The target is ribosome-binding factor A from an unclassified member of the Elusimicrobiota.

Target sequence: MYSRNDRLKELYKELITRLLREVKDPGLTGFLTVTDLSLSVDRKTATVYYSILGSEAEREAAGKALLRAAPYLRVLLKKKVAVKVVPNIVFEYDETPRKASRIDELLNKLEQEKGA

Starting nanobody, numbered sequentially along the chain rather than by an antibody scheme: QVQLQESGGGLVQAGGSLRLSCAASGRTSGIYFMGWYRQAPGKERELVATIDSGGDPNYADSVRGRFTIARDNAKNTVYLQMNSLNPEDTAVYYCNADKIDFRLLTPDEYWGQGTQVTVSS

In silico complex, binder last:
Amino acid sequence: MYSRNDRLKELYKELITRLLREVKDPGLTGFLTVTDLSLSVDRKTATVYYSILGSEAEREAAGKALLRAAPYLRVLLKKKVAVKVVPNIVFEYDETPRKASRIDELLNKLEQEKGA
Amino acid sequence: QVQLQESGGGLVQAGGSLRLSCAASGRTSGIYFMGWYRQAPGKERELVATIDSGGDPNYADSVRGRFTIARDNAKNTVYLQMNSLNPEDTAVYYCNADKIDFRLLTPDEYWGQGTQVTVSS
């Protein structure tokens, strides 16, 4: 069985992901992906990690849109959960998908050089 | 521009049941959440149950399994079936409706005047 904090983390990730699909801010596109969520020890802050498949301009626009949406998403979250403290929502960009692809390419180059 | 009218409150013996109703009128398009909150004397208003437009409910832990929220979208009405009532459930119960505009990110919330529920031992 998961710890209480692990259960809340998974619940918040699921709920925020679904709620983000409802947000119609023009800076948000269908290319935004929630990659992870961390919950602070005191449960007052939920950090939502996300990635954008698109240009740097699209990434910047999404960051601004998420900043606008964060307090609103907290209001919606309050209606969906039965906890005493609902966390503030903070968004952080997740470079992991781009870094993982870069590492895979470097490893592939190294394997090809060995085989050559 | 949305008016909420509660009914069904009253006095009931512990272990009994009550059914609350709340009808929304006026400019009701866009109501996404409907629900019930309660406030006992000397306490802050607390969430009892909410239900979204798709029928997905949420309950406070203190009422889960005893209370059931239901919604009739055609009538713009929300119901709260309260079973196995105990004196700790004594409070003024307030109907709530939230209009949600996901484009403007500005929720409009509406409240009823409240209905008294008193549970005697």
């Amino acid at each position: 069985m998961y710890s209480r904090n692990d259960r809340l983390k998974e619940l918040y990730k699921e709920l925020i992901t679904r709620l983000l699909r409802e947000v119609k801010d023009p800076g948000l596109t269908g290319f935004l992906t929630v990659t992870d969520l961390s919950l602070s020890v005191d449960r007052k802050t939920a950090t939502v990690y996300y990635s954008i498949l698109g240009s740097e301009a699209e990434r910047e626009a999404a960051g601004k849109a998420l900043l606008r949406a964060a307090p609103y998403l907290r209001v919606l979250l309050k209606k969906k959960v039965a906890v005493k403290v609902v966390p503030n929502i903070v968004f952080e960009y997740d470079e992991t998908p781009r870094k993982a692809s870069r590492i895979d390419e470097l490893l592939n180059k190294l394997e090809q050089e060995k085989g050559a | 521009q949305v008016q909420l009218q509660e009914s069904g409150g009253g006095l009931v013996q512990a272990g009994g049941s009550l059914r609350l109703s709340c009808a929304a009128s006026g400019r009701t398009s866009g109501i996404y959440f409907m629900g019930w909150y309660r406030q006992a004397p000397g306490k802050e208003r607390e969430l009892v149950a909410t239900i979204d437009s798709g029928g997905d409910p949420n309950y406070a832990d203190s009422v889960r399994g005893r209370f059931t929220i239901a919604r009739d979208n055609a009538k713009n009405t929300v119901y709260l079936q309260m079973n196995s009532l105990n004196p700790e459930d004594t409070a003024v119960y307030y109907c709530n409706a939230d209009k949600i505009d996901f484009r403007l990110l500005t929720p409009d919330e509406y409240w009823g005047q409240g209905t008294q529920v008193t549970v005697s031992s």

Every structure and effect described here came from computational prediction, and none was measured.

## Candidate 1: Phe33→Pro

Owing to Phe33→Pro, the predicted complex weakened sharply relative to the starting design, the initial reference. In the binder's CDR1 loop, Phe33 had rested against the target's Leu76, Lys79 and Lys80. The variant could not be placed with confidence. Proline probably removed a broad nonpolar surface and may also have strained the backbone.

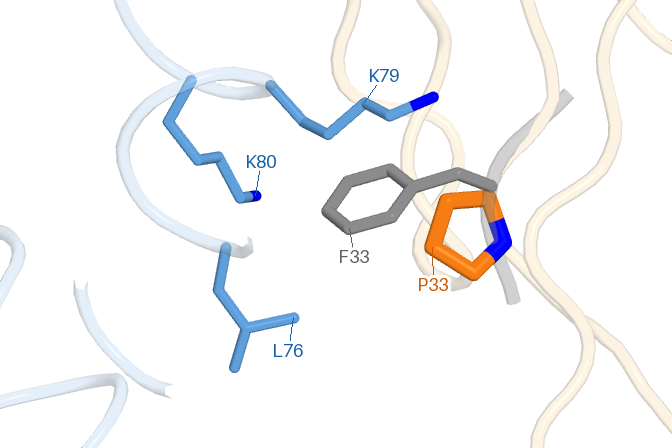
Phe33→Pro laid onto the earlier pose near Leu76, Lys79 and Lys80, with the old side chain gray, the new one orange and target residues blue. Throughout, dashed lines are the polar contacts of just the one model drawn; the description keeps to bonds found in a majority of the models.

## Candidate 2: Ser53→Arg

The Ser53→Arg variant was predicted to bind about as strongly as the reference. Neither serine nor arginine at this CDR2 position kept a steady contact with the target. The binder's Leu105 picked up a contact with target Arg68, without evident benefit, and the replacement was not kept.

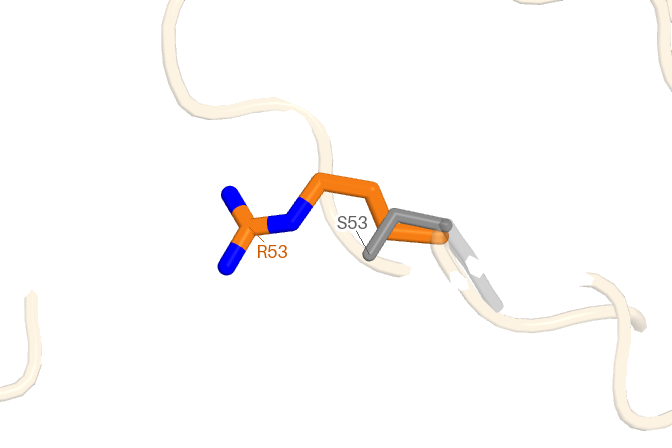
Ser53→Arg, with no target residue close enough to draw.

## Candidate 3: Asn96→Arg

For Asn96→Arg, the computed verdict on binding was strongly unfavorable. Asn96, in CDR3, had formed a hydrogen bond with the target's Lys79, and the variant yielded no reliable pose. Arginine is longer than asparagine and positively charged, so it plausibly both crowded and repelled the lysine.

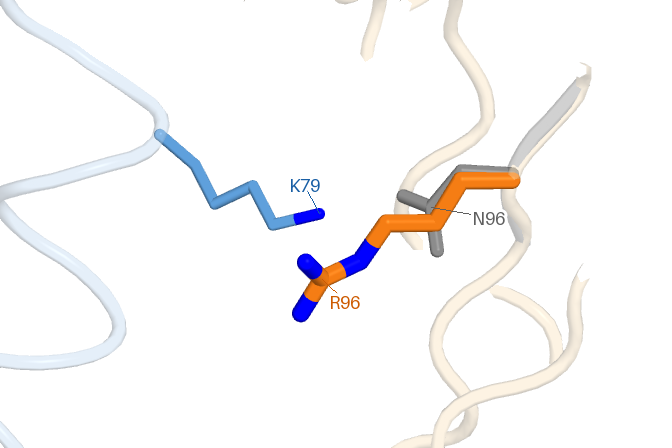
Asn96→Arg laid onto the earlier pose beside target Lys79.

## Candidate 4: Tyr59→Gly

Predicted affinity following Tyr59→Gly turned out lower. Tyr59 in CDR2 had only grazed the target's Ala82, yet the variant's placement became uncertain. So faint a contact hardly explained the loss. Glycine may have loosened the strand carrying the binder's Asn58, which hydrogen-bonded to the target backbone.

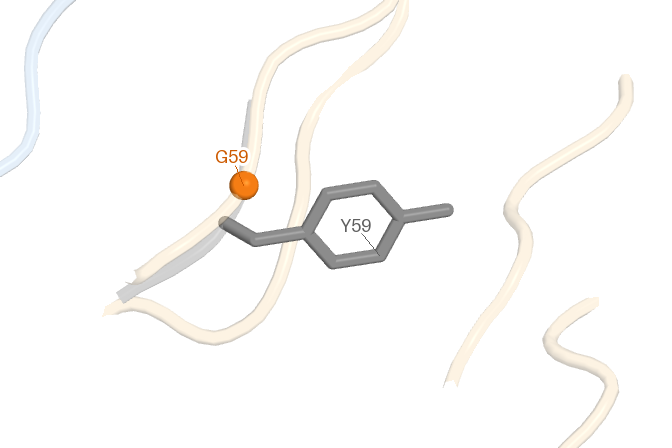
Tyr59→Gly, with no target residue near enough to show.

## Candidate 5: Pro107→Lys

The Pro107→Lys replacement seemed to help predicted binding greatly, and this candidate became the reference. In CDR3, Pro107 had lain against the target's Tyr72, whereas lysine lay against Val75. The binder's Leu105 also gained a contact with target Arg68, although that had brought no benefit in candidate 2.

No salt bridge appeared to account for the gain. Lysine's long hydrocarbon stem may have suited the valine, or removing proline may have let the loop settle better against the target helix.

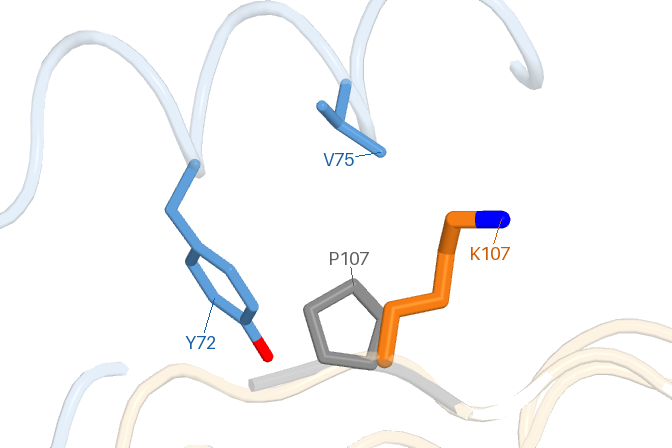
Pro107→Lys with target Tyr72 and Val75.

## Candidate 6: Ser53→Arg

Introducing Ser53→Arg into the new reference, which carried Lys107, left predicted binding essentially intact. Once again, neither side chain engaged the target consistently, suggesting that this position lay outside the working interface. Serine stayed.

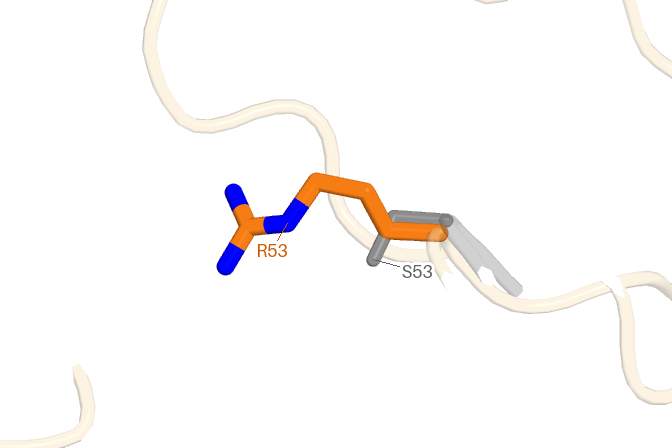
Ser53→Arg, with no target residue within drawing distance.

## Candidate 7: Asp98→Thr

With Asp98→Thr, the modelled complex became much weaker. Asp98 in CDR3 had made a salt bridge with the target's Lys79, and no dependable pose emerged for the variant. Threonine can form hydrogen bonds but carries no charge, so the result suggested that the lysine needed a negative partner here.

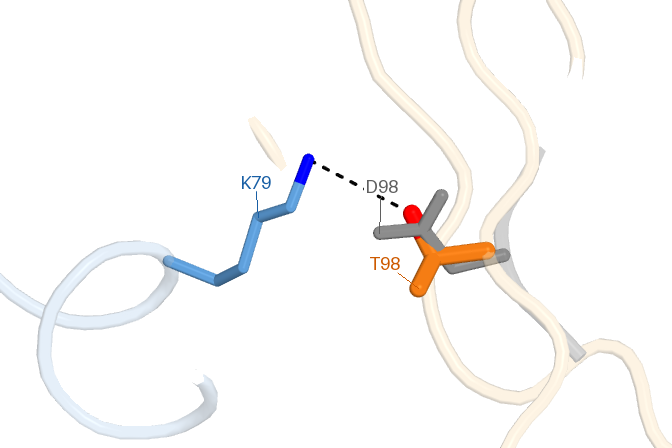
Asp98→Thr beside target Lys79.

## Candidate 8: Leu105→Phe

The Leu105→Phe variant was expected to bind about as well as the reference. Leu105 in CDR3 had nestled against the target's Arg68, Ala69 and Tyr72. Phenylalanine kept those contacts and also reached Val23 and Asp25. The site apparently had room for a larger nonpolar group without rewarding it, and leucine was retained.

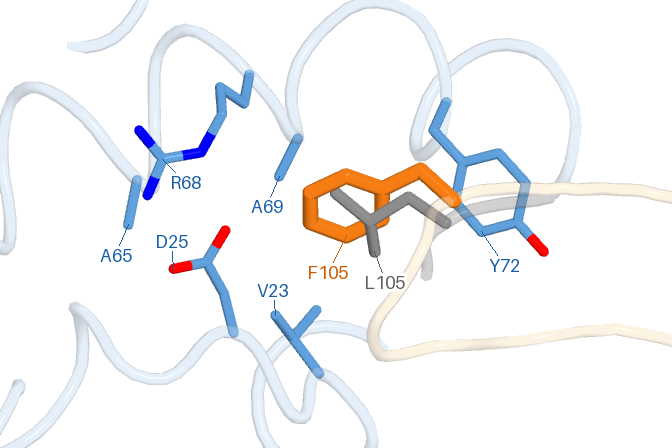
Leu105→Phe among target Val23, Asp25, Ala65, Arg68, Ala69 and Tyr72.

## Candidate 9: Asn58→His

Looking at Asn58→His, the predicted verdict was heavily unfavorable. Asn58 had hydrogen-bonded to the backbone of target Lys79 and Val81 while touching Lys80 and Val81. Histidine instead bonded to the backbone of Lys80, Val81 and Ala82 and lay against those residues. The binder's Leu47 and Thr50 also gained packing against Lys79.

The contact network grew, so its extent could not explain the loss. Asparagine's compact amide may have matched the backbone geometry better, particularly at Lys79.

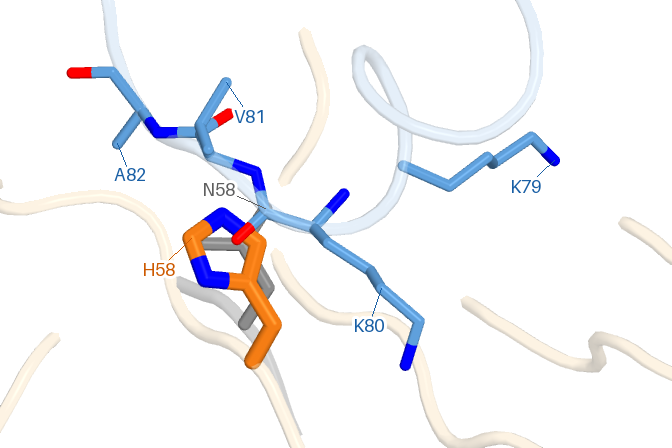
Asn58→His along target Lys79, Lys80, Val81 and Ala82.

## Candidate 10: Ile100→Val

Computed affinity after Ile100→Val came out higher, and the replacement joined Lys107 in the reference. Both side chains at this CDR3 position sat against the target's Leu76, so the contacts offered no clear explanation. Valine is one carbon smaller and perhaps preserved the hydrophobic contact with less crowding.

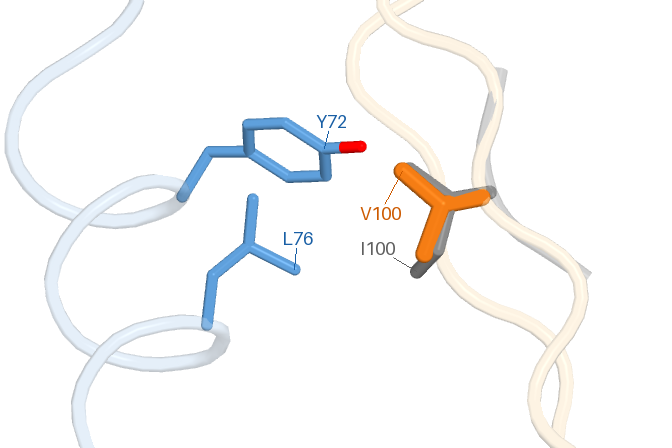
Ile100→Val near target Tyr72 and Leu76.

## Candidate 11: Leu105→Asp

The Leu105→Asp replacement appeared to hurt modelled binding badly. Aspartate still touched the target's Ala69 and Tyr72, but it lost leucine's contact with Arg68 and brought a negative charge close to target Asp25. The binder's Val100 gained a contact with Tyr72, while Thr106 lost a backbone hydrogen bond that it made to that tyrosine in the reference. Charge repulsion and the loss of nonpolar surface were both likely contributors.

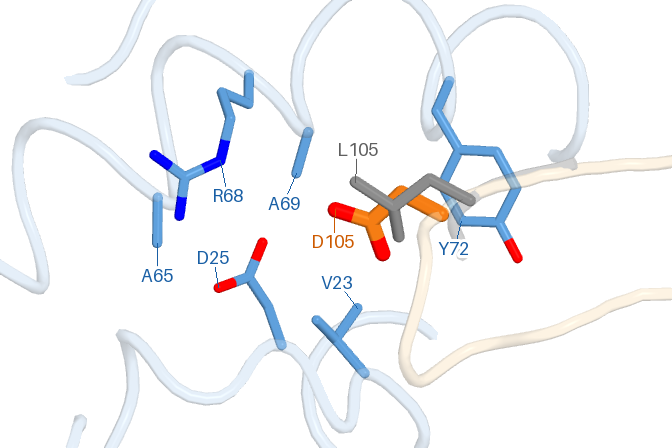
Leu105→Asp among target Val23, Asp25, Ala65, Arg68, Ala69 and Tyr72.

## Candidate 12: Asn96→Trp

Introducing Asn96→Trp lowered predicted binding substantially. Tryptophan pressed against the target's Lys79 in place of asparagine's hydrogen bond, and the salt bridge from binder Asp98 to the same lysine disappeared. Both arginine and tryptophan had now fared poorly here, which suggested that a large side chain, charged or not, disrupted the polar cluster around Lys79.

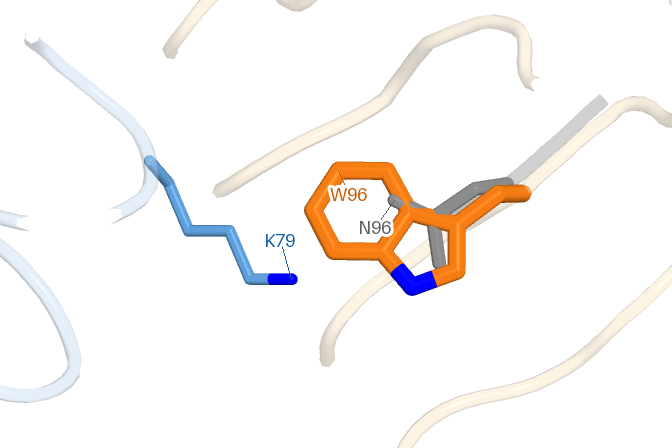
Asn96→Trp beside target Lys79.

## Candidate 13: Asp52→Ser

Owing to Asp52→Ser, the computed complex weakened severely. Asp52 in CDR2 had formed a salt bridge with the target's Lys80, whereas the shorter, neutral serine made no lasting target contact. The binder's Asp56 also paired with Lys80 in the reference, but it apparently could not compensate.

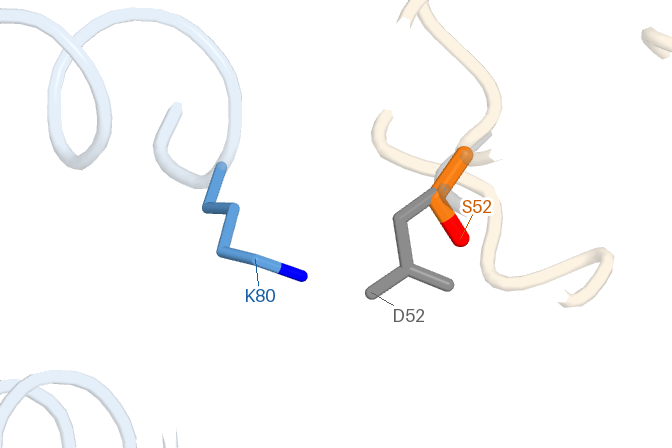
Asp52→Ser beside target Lys80.

## Candidate 14: Leu105→Phe

Assessed again, now alongside Val100, Leu105→Phe was predicted to bind on a par with the reference. The ring once more added the target's Val23 and Asp25 to leucine's contacts with Arg68, Ala69 and Tyr72. The binder's Val100 also reached Tyr72, while its Lys107 came near the like-charged target Lys79. Any gains and costs may have cancelled, and leucine remained.

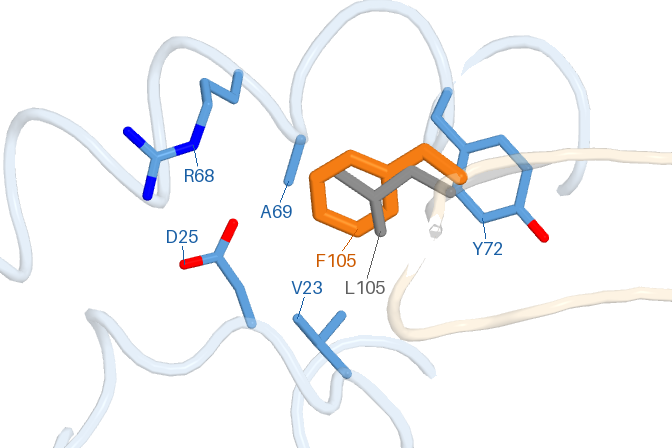
Leu105→Phe with target Val23, Asp25, Arg68, Ala69 and Tyr72.

## Candidate 15: Arg103→Gln

For Arg103→Gln, the modelled verdict was neutral. Arg103 in CDR3 had leaned on the target's Lys24, which glutamine only brushed. That contact probably contributed little, or its loss was offset by removing a positive charge near the lysine. The replacement was not carried forward.

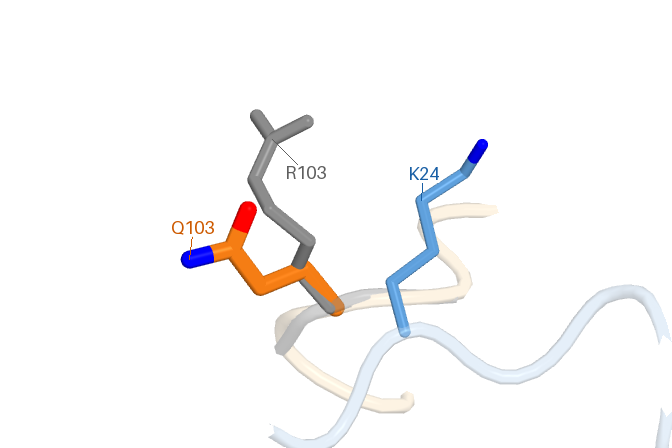
Arg103→Gln near target Lys24.

## Candidate 16: Thr50→Tyr

Predicted affinity following Thr50→Tyr turned out far lower. Thr50 in CDR2 had hydrogen-bonded to the backbone of the target's Lys79, while tyrosine merely rested against that residue. Both side chains carry a hydroxyl, but tyrosine holds it at the far end of a ring, probably out of position for the same bond.

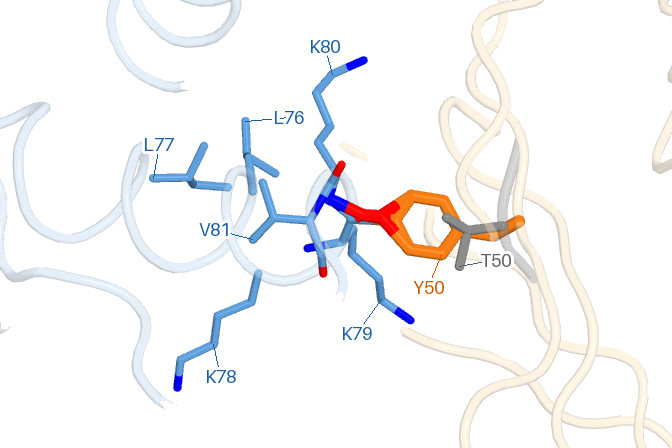
Thr50→Tyr beside the target stretch from Leu76 to Val81.

## Candidate 17: Phe102→Tyr

The Phe102→Tyr replacement seemed to do considerable harm to predicted binding. In the reference, Phe102 of CDR3 sat among the target's Glu22, Val23, Tyr72 and Leu76, and its backbone hydrogen-bonded to that of Lys24. Tyrosine kept this bond and most of the packing but traded Leu76 for Lys24.

The effects spread along the loop. The binder's Val100 also lost Leu76, Asp101 and Thr106 lost their backbone hydrogen bonds to Tyr72, and Lys107 approached the positive target Lys79. The added hydroxyl probably fitted poorly in this largely nonpolar site and shifted CDR3.

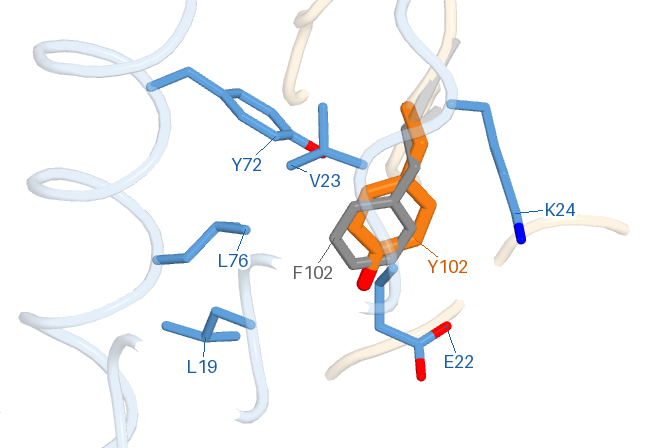
Phe102→Tyr among target Leu19, Glu22, Val23, Lys24, Tyr72 and Leu76.

## What the predictions favor

The best design was candidate 10, carrying Ile100→Val/Pro107→Lys. It was predicted to bind far better than the starting nanobody, although confidence in its interface was only moderate.

Final sequence: QVQLQESGGGLVQAGGSLRLSCAASGRTSGIYFMGWYRQAPGKERELVATIDSGGDPNYADSVRGRFTIARDNAKNTVYLQMNSLNPEDTAVYYCNADKVDFRLLTKDEYWGQGTQVTVSS

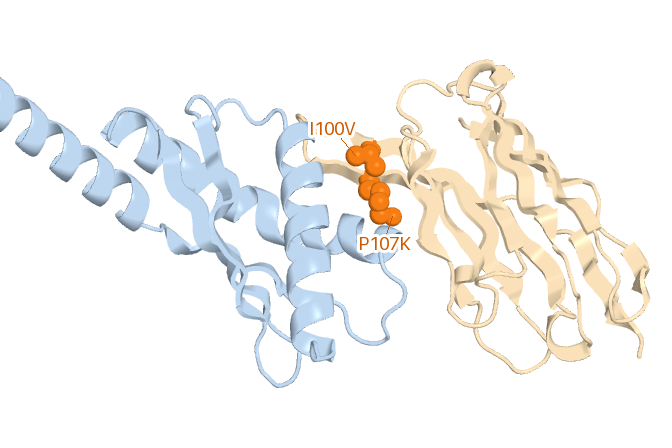
The final complex, with the target pale blue, the binder pale orange and the side chains that differ from the start as orange spheres.

Around the target's Lys79 and Lys80, the predictions favored acidic and compact polar partners. The binder's Asp98 and Asp52 supplied salt bridges, Asn96 hydrogen-bonded to Lys79, Thr50 and Asn58 bonded to the target backbone, and Phe33 provided nonpolar cover. Framework Tyr37 bonded to Lys79, and Asp56 paired with target Arg18 and Lys80, but neither binder position was varied.

Along the target helix bearing Tyr72, Val75 and Leu76, the predictions favored well-fitted nonpolar surfaces from CDR3. That meant valine over isoleucine at 100, phenylalanine over tyrosine at 102, and leucine or phenylalanine at 105. Lysine was much preferred to proline at 107, while binder positions 53 and 103 tolerated the replacements tried.

The predictions argued against neutralizing Asp52 or Asp98, enlarging the residues at 50, 58 or 96, and placing an acid at 105 near target Asp25. Proline at 33 and glycine at 59 were also best avoided. Overall, they favored a binder that paired with the two lysines and fitted CDR3 closely to the helix, and extra contacts alone were no sign of improvement.